The target is a transposase from Euryarchaeota.

Target sequence: MKTLPMKRDQSGQKVTVACADKEVSVYSHCAYCKHCEGVQIRKRVISTPQKEKISGISKGTSEDDDLLNSQMMFNTLIRDGDSIVCSDDENQGYTSMYSY

Starting binder sequence: SNAHNSENRRLLKRLLRLLKILIKRLLRAMGRGSPAELARVDRFIDRLIRRVDRNPDEARRVANELERFMRERGALSFPAGRLFMIQVRDVVN

Predicted structure:
């Protein structure tokens, strides 16, 4: 388990981390990566909320509204977050959490 | 690579499906959720999804039309709408 510090541009709209020797967008990569375990905000770590909901949709136990709510929560966490907590200890890089 | 482009298209379609729900929720929050208005959102977003399916090169145009549609309806005055649009832009760029 490792922490990836977020880098932000002047506008605050572009947020990146160093993933497997590349700078990647948190919003388009980590948000959908199975290795994204949480967002660190100061001393707290908030678990990736959409990860559980995506699994529930595949099993028919969650709805698209639940996924939307958890994705909105993740996007808010990124706005205030310091780092991504990542389980990619072997630097395999992006792996989609969507089955499809 | 081709695998990366297919994944971005899948992500864009997923985001569009979520945005259909979000935009309607925001319209209701503004007191503008008449059945006719909600049906217009459904038709608009479903058309964008079909365009992305038919032609991956349409992704940037779809993002441009989506942003205009959201702005005209006030959805970008909400943080949730703005953050979701940033996500869409990241996927198409």
């Amino acid at each position: 388990m490792k922490t990836l510090p977020m880098k932000r541009d002047q506008s605050g709209q572009k947020v990146t981390v160093a993933c497997a020797d590349k700078e990647v967008s948190v919003y388009s990569h980590c948000a959908y990566c199975k290795h994204c375990e949480g967002v660190q905000i100061r001393k707290r770590v908030i678990s990736t909320p959409q990860k559980e909901k995506i699994s529930g949709i595949s099993k028919g136990t969650s709805e698209d509204d639940d996924l939307l709510n958890s994705q909105m929560m993740f996007n808010t966490l990124i706005r205030d977050g310091d780092s991504i907590v990542c389980s990619d200890d072997e630097n395999q890089g992006y792996t989609s959490m969507y089955s499809y | 690579s081709n695998a990366h482009n297919s994944e971005n298209r899948r992500l864009l379609k997923r985001l569009l499906r979520l945005l259909k729900i979000l935009i309607k929720r925001l319209l209701r929050a503004m007191g503008r959720g008449s059945p006719a208005e909600l049906a217009r959102v459904d038709r608009f977003i479903d058309r964008l999804i079909r365009r992305v399916d038919r032609n991956p090169d349409e992704a940037r145009r779809v993002a441009n039309e989506l942003e205009r549609f959201m702005r005209e309806r006030g959805a970008l005055s909400f943080p949730a709408g703005r953050l979701f649009m940033i996500q869409v832009r990241d996927v198409v760029n």

All structures and binding outcomes described here are computational predictions, and none comes from an experiment.

On this prediction, Arg10Asn in helix 1 of the binder would make binding little different from that of the starting design. Arg10 rests against the target's Tyr100, whereas the shorter asparagine has no lasting partner. Elsewhere, the binder's Asp90 comes to touch target Ser28. The tyrosine contact seems to contribute little, and the starting design is retained.

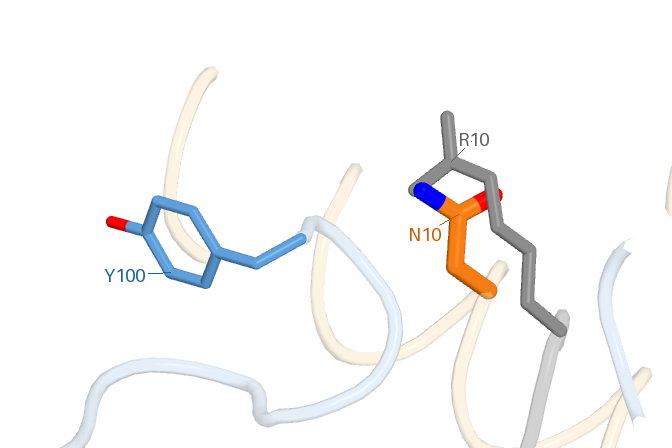
Arg10Asn beside target Tyr100, with the old side chain in gray, the new one in orange and the target residue in blue. Dashes in these pictures mark polar contacts in a single prediction; the discussion ignores those that don't recur across predictions.

With Ser6Pro and Ala80Asn, engagement with the target likely intensifies. Neither serine nor proline at position 6 holds a steady contact. In helix 4, Ala80 only grazes the target's Met72, while the larger asparagine settles against it. The binder's Arg17 also gains a salt bridge to target Asp64, although contacts with target Gln13, Gln71 and Tyr94 lapse. A closer fit along the target helix bearing Asp64 and Met72 may explain the gain, but neither mutation can be credited alone. Both are carried forward.

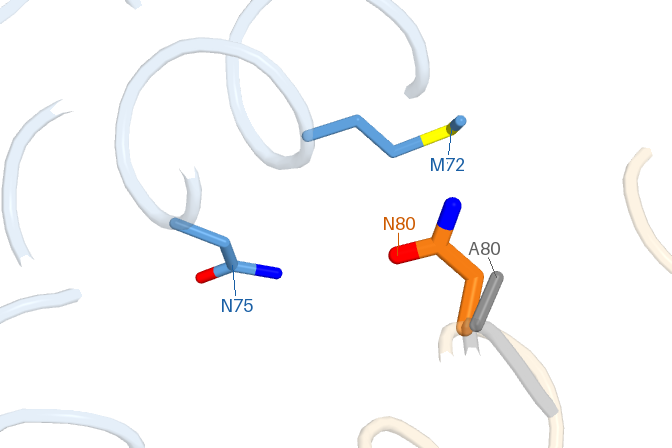
Ala80Asn near target Met72 and Asn75, with the earlier binder superimposed on the new pose.

The affinity of the variant combining Leu83Ile and Phe84His is estimated to be far lower than that of the best design so far. Beforehand, Leu83 lies against the target's Tyr27 and Asn75, and Phe84 against its Leu68 and Met72. The variant cannot be placed reliably on the target, so its contacts are unknown. A polar histidine plausibly suits that hydrophobic leucine and methionine poorly, though the altered branching at position 83 could also matter. The pair is set aside.

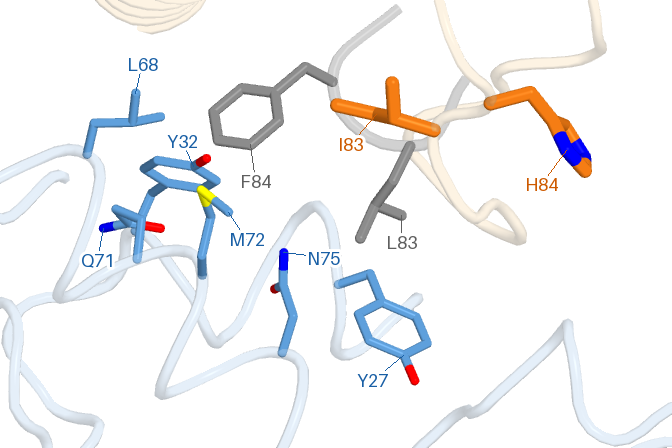
Leu83Ile and Phe84His superimposed on the earlier design's pose, among target residues including Tyr27, Leu68, Met72 and Asn75.

Under Glu7Leu and Leu18Ile, the predicted affinity moves downward, and neither is kept. Glu7 only brushes the target near its C-terminus, and leucine finds no partner there. Leu18 meets both Leu67 and Leu68 of the target, whereas isoleucine reaches only Leu68, and the salt bridge from binder Arg17 to target Asp64 disappears. Branching closer to the backbone may fit this site less well, although the two mutations are not separated.

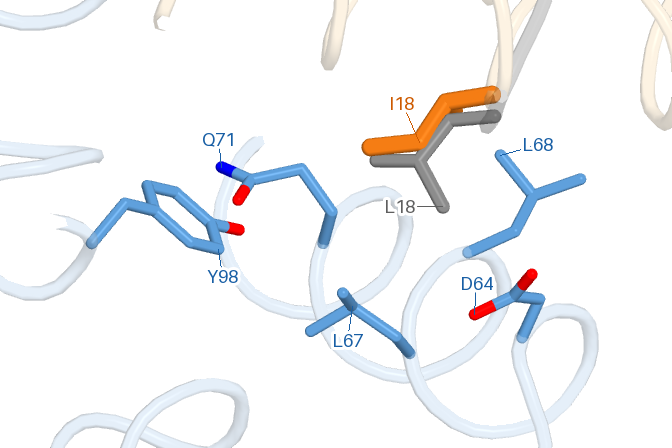
Leu18Ile among target Asp64, Leu67, Leu68, Gln71 and Tyr98.

Leu15Ile appears to improve modelled binding to the target. Both side chains sit in helix 1 against the ring of target Tyr32. Around them, binder Arg14 gains contact with that ring and binder Asp90 hydrogen-bonds to target Ser25, while the binder's Leu11 and Ile21 part from target Tyr98 and Asp65, respectively. These exchanges do not clearly explain the gain, which may reflect a subtle reseating of the helix. Ile15 joins the best design so far.

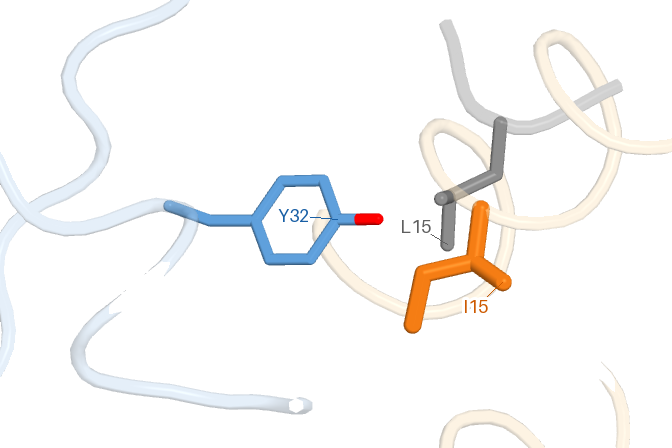
Leu15Ile beside target Tyr32.

The predicted outcome for Arg14Leu with Leu83Ile, compared with the best design so far, is a gain, and both are kept. Arg14 lies along the target's Tyr32 and Tyr98 and hydrogen-bonds to the backbone of its Tyr100. Leucine gives up that bond but keeps both rings and reaches target Leu67, which suggests that a compact nonpolar side chain suits this patch. Ile83 retains the partners of Leu83, and binder Asn80 gains a hydrogen bond to target Asn75. Since Ile83 is accommodated here, Phe84His becomes the likelier cause of the earlier large loss.

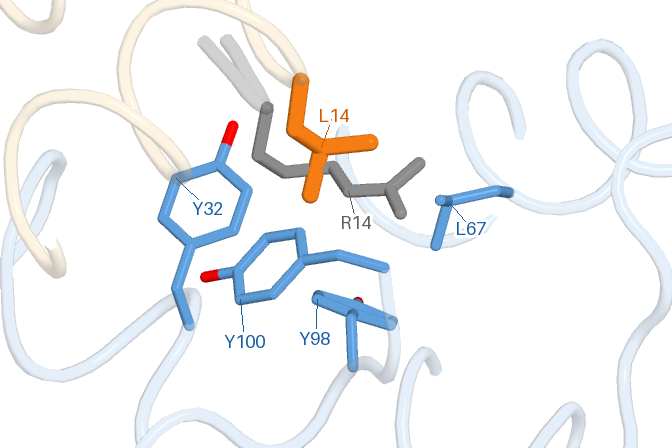
Arg14Leu among target Tyr32, Leu67, Tyr98 and Tyr100.

On this prediction, Asn80Val would leave binding essentially unchanged. Valine still leans on the target's Met72 but cannot reproduce the side-chain hydrogen bond to its Asn75. Either that bond is worth little, or a more hydrophobic contact with the methionine compensates for it. Asn80 stays.

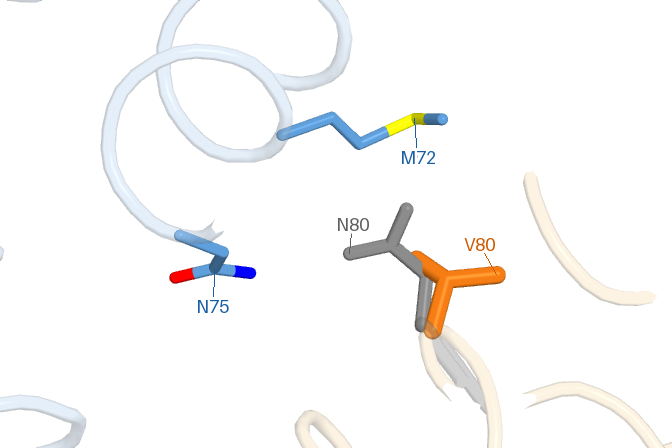
Asn80Val near target Met72 and Asn75.

The Glu7Gly variant's engagement with the target likely remains steady. In the best design so far, Glu7 touches Tyr94 in a target loop, and glycine, lacking a side chain, loses this contact. The interaction therefore looks dispensable, but the mutation offers no advantage and is not adopted.

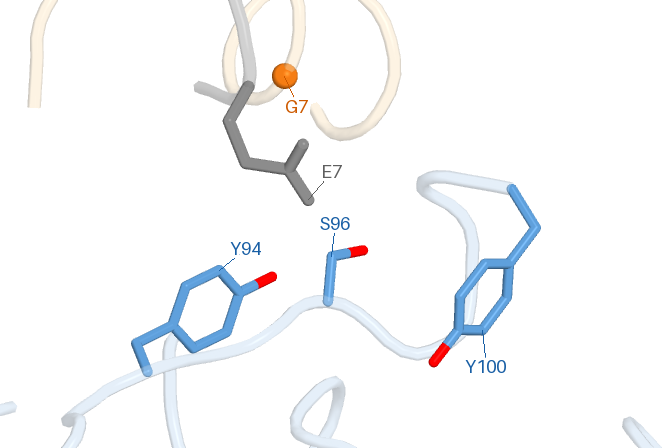
Glu7Gly near target Tyr94, Ser96 and Tyr100.

With Leu11Met and Phe84Val, affinity is estimated to be far lower than that of the best design so far. Methionine preserves the contact of Leu11 with target Tyr32 and extends to target Tyr94. Valine, however, loses the hold of Phe84 on target Leu68 and only skims the neighbouring Met72, while binder Asn80 loses its hydrogen bond. Removal of the large aromatic ring is the more plausible cause, consistent with the Phe84His variant, though neither isolates position 84. Both mutations are dropped.

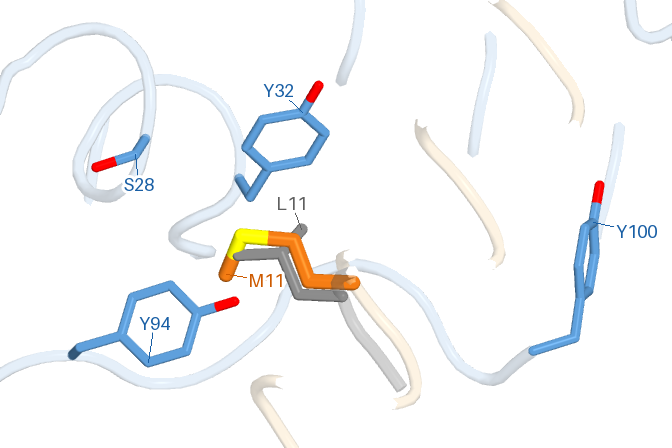
Leu11Met among target Ser28, Tyr32, Tyr94 and Tyr100.

Under Arg10Ala and Asn80His, the computed affinity hardly moves, and neither is retained. Alanine gives up the contact with target Tyr100, and histidine stays against target Met72 without bonding to target Asn75. Binder Leu22 also reaches that methionine, while binder Leu14 leaves target Tyr32. Position 80 seems to accept quite different side chains, all of which reach the methionine.

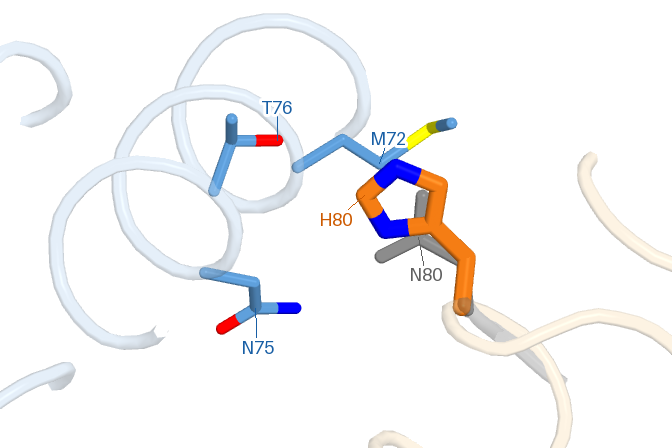
Asn80His near target Met72, Asn75 and Thr76.

Arg10Leu with Val91Asn appears to have no appreciable effect on predicted binding. Leu10 only grazes the target's Tyr98 and Tyr100, and Asn91 loses the faint contact of valine with target Ser28. Binder Leu14 again leaves target Tyr32, and the hydrogen bond from binder Asp90 to target Ser25 lapses. None of these interactions seems essential, and the best design so far is unchanged.

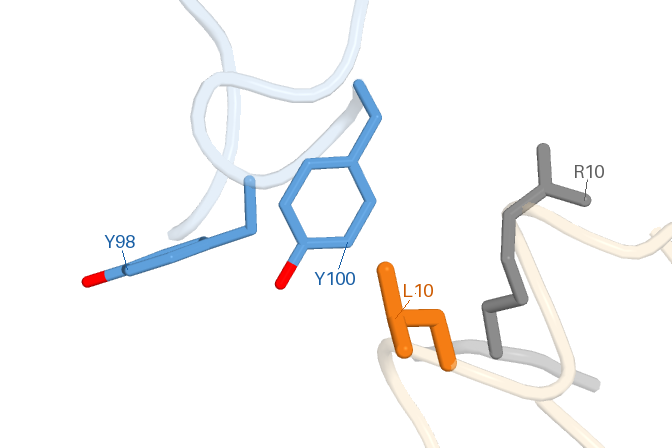
Arg10Leu near target Tyr98 and Tyr100.

Relative to the best design so far, the predicted outcome for Leu18His with Arg25Gln is a large loss. Histidine remains against the target's Leu67 and Leu68, placing a polar ring on a hydrophobic surface, and no longer touches its Asp64. Arg25 forms a salt bridge with target Asp65, lies along target Leu68 and hydrogen-bonds to target Asn69, all of which the shorter, neutral glutamine scarcely reaches. The salt bridge of binder Arg17 is lost too. Poorer packing and lost charge pairing may both contribute, and the variant is discarded.

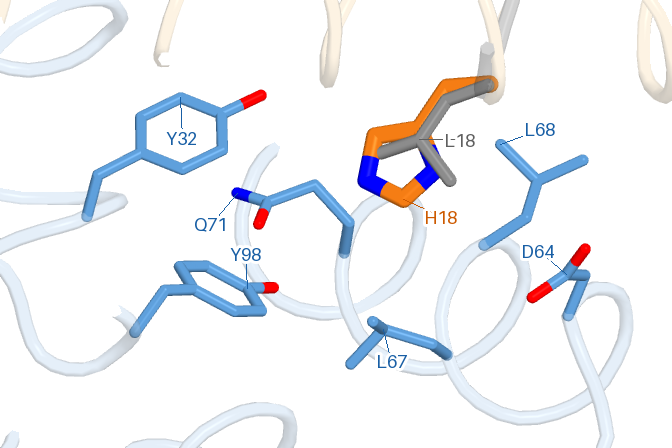
Leu18His among target residues including Asp64, Leu67 and Leu68.

On this prediction, Arg10Lys would make binding much the same. Lysine preserves both the positive charge and the contact with target Tyr100. Since variants that lose both fare similarly, position 10 appears largely indifferent to the side chains tried. Arginine remains.

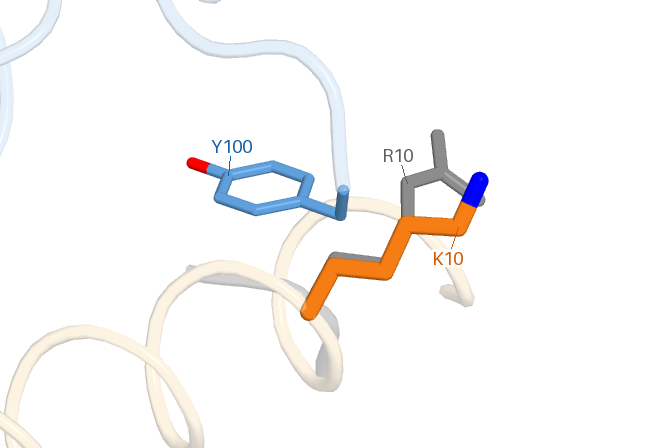
Arg10Lys beside target Tyr100.

With Ile86Asn and Val91Thr, both in helix 4, engagement with the target likely intensifies. Ile86 touches the target's Gln13, whereas asparagine only brushes its Ser28, and Thr91 lacks even the marginal contact of valine with that serine. Binder Phe84 regains target Met72, but some contacts with target Ser25, Tyr27 and Tyr32 are lost. The contacts do not readily explain the gain, although polar residues may be better suited to this edge of the interface. Both mutations are carried forward.

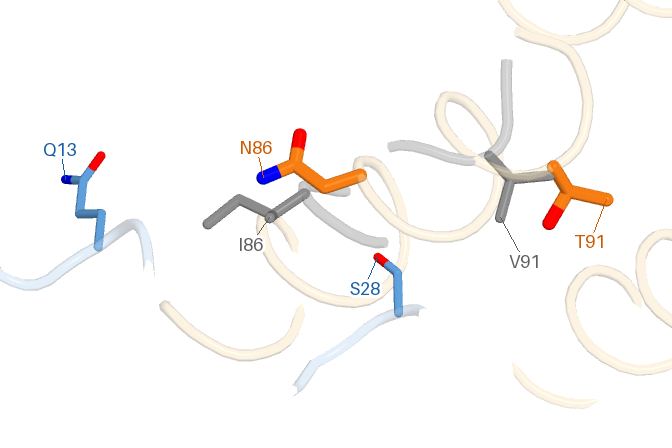
Ile86Asn and Val91Thr near target Gln13 and Ser28.

The affinity of the variant carrying Leu14Tyr and Ile83Thr is estimated to be lower than that of the best design so far. Tyrosine keeps the target's Leu67 and Tyr98 as partners and adds its Tyr32. Threonine keeps target Tyr27 but loses target Asn75, which also loses its hydrogen bond to binder Asn80. The binder's Leu18 and Ile21 meanwhile part from target Asp64 and Asp65. The bulky ring may displace helix 1, or the small, polar threonine may underfill its site. Neither is kept.

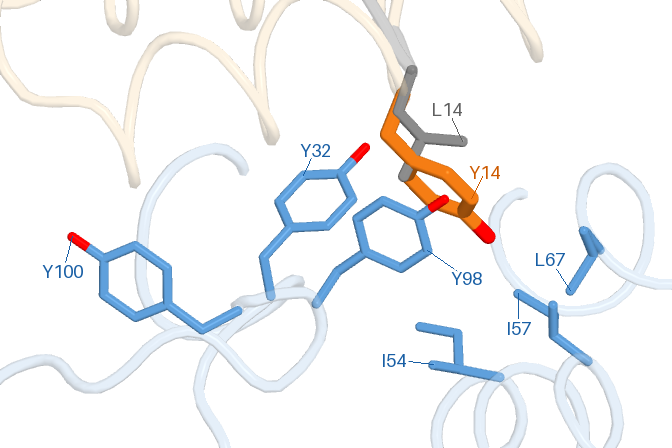
Leu14Tyr among target residues including Tyr32, Leu67 and Tyr98.

Under Leu18Lys, the expected affinity moves downward. Leucine touches the target's Asp64, Leu67 and Leu68, whereas lysine keeps only Leu68 and forms a hydrogen bond to target Tyr32. That bond apparently does not repay the lost packing and the cost of placing a charge among nonpolar groups. As a single mutation, this is the most direct evidence for leucine at position 18, and leucine is retained.

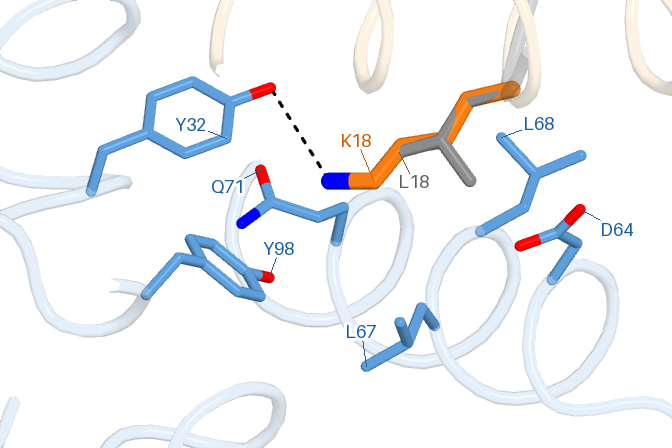
Leu18Lys among target residues including Tyr32, Asp64, Leu67 and Leu68.

Arg17Lys with Ile83His appears to impair predicted binding severely. Lysine preserves the salt bridge to target Asp64, and histidine, like isoleucine, lies against target Tyr27 and Asn75, so the contacts do not account for the loss. A flat, polar ring may fit position 83 poorly, in keeping with the threonine variant, but a cost from Lys17 cannot be excluded. Neither mutation is adopted.

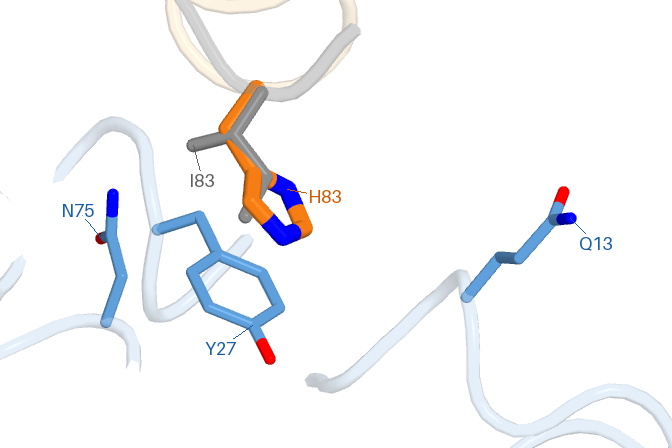
Ile83His near target Gln13, Tyr27 and Asn75.

The best design overall carries Ser6Pro, Arg14Leu, Leu15Ile, Ala80Asn, Leu83Ile, Ile86Asn and Val91Thr. It is predicted to bind far better than the starting design, and its interface is modelled with confidence.

Final binder sequence: SNAHNPENRRLLKLILRLLKILIKRLLRAMGRGSPAELARVDRFIDRLIRRVDRNPDEARRVANELERFMRERGALSFPNGRIFMNQVRDTVN

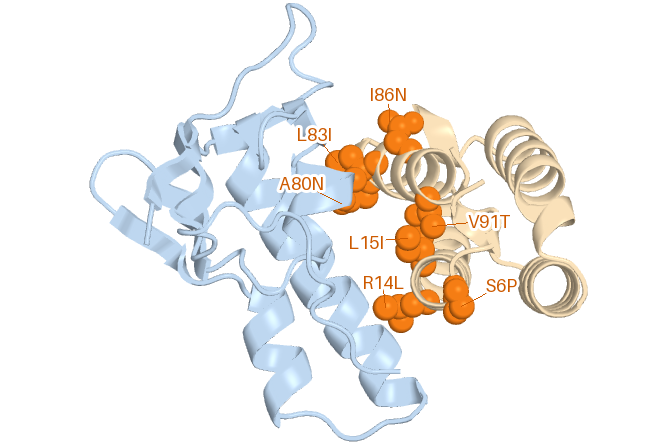
The final complex, with the target in pale blue, the binder in pale orange and the side chains that differ from the starting design as orange spheres.

Taken together, the predictions favor a binder that presents two helices with a hydrophobic centre and polar partners around it. On helix 1, they favor aliphatic side chains: Leu11 and Ile15 against target Tyr32, Leu14 against target Leu67 and Tyr98, and Leu18, Ile21 and Leu22 around target Leu68. Beside these, the binder's Arg17 and Arg25 supply positive charges for target Asp64 and Asp65. On helix 4, they favor the aromatic Phe84 over target Leu68 and Met72, leucine or isoleucine at position 83 against target Tyr27 and Asn75, and a residue at position 80 large enough to reach that methionine. The binder's Gln87 and Asp90, which are never varied, add hydrogen bonds to the target's Tyr27 backbone, Tyr32 and Ser28.

Binder positions 7 and 10 appear permissive, and polar residues are accommodated at 86 and 91. The predictions disfavor replacing Leu18, whether with a charged residue, a polar ring or its own isomer. They also weigh against a smaller or more polar residue at 84, a polar one at 83 and the loss of Arg25, although all of these cautions except that against lysine at 18 rest on paired mutations.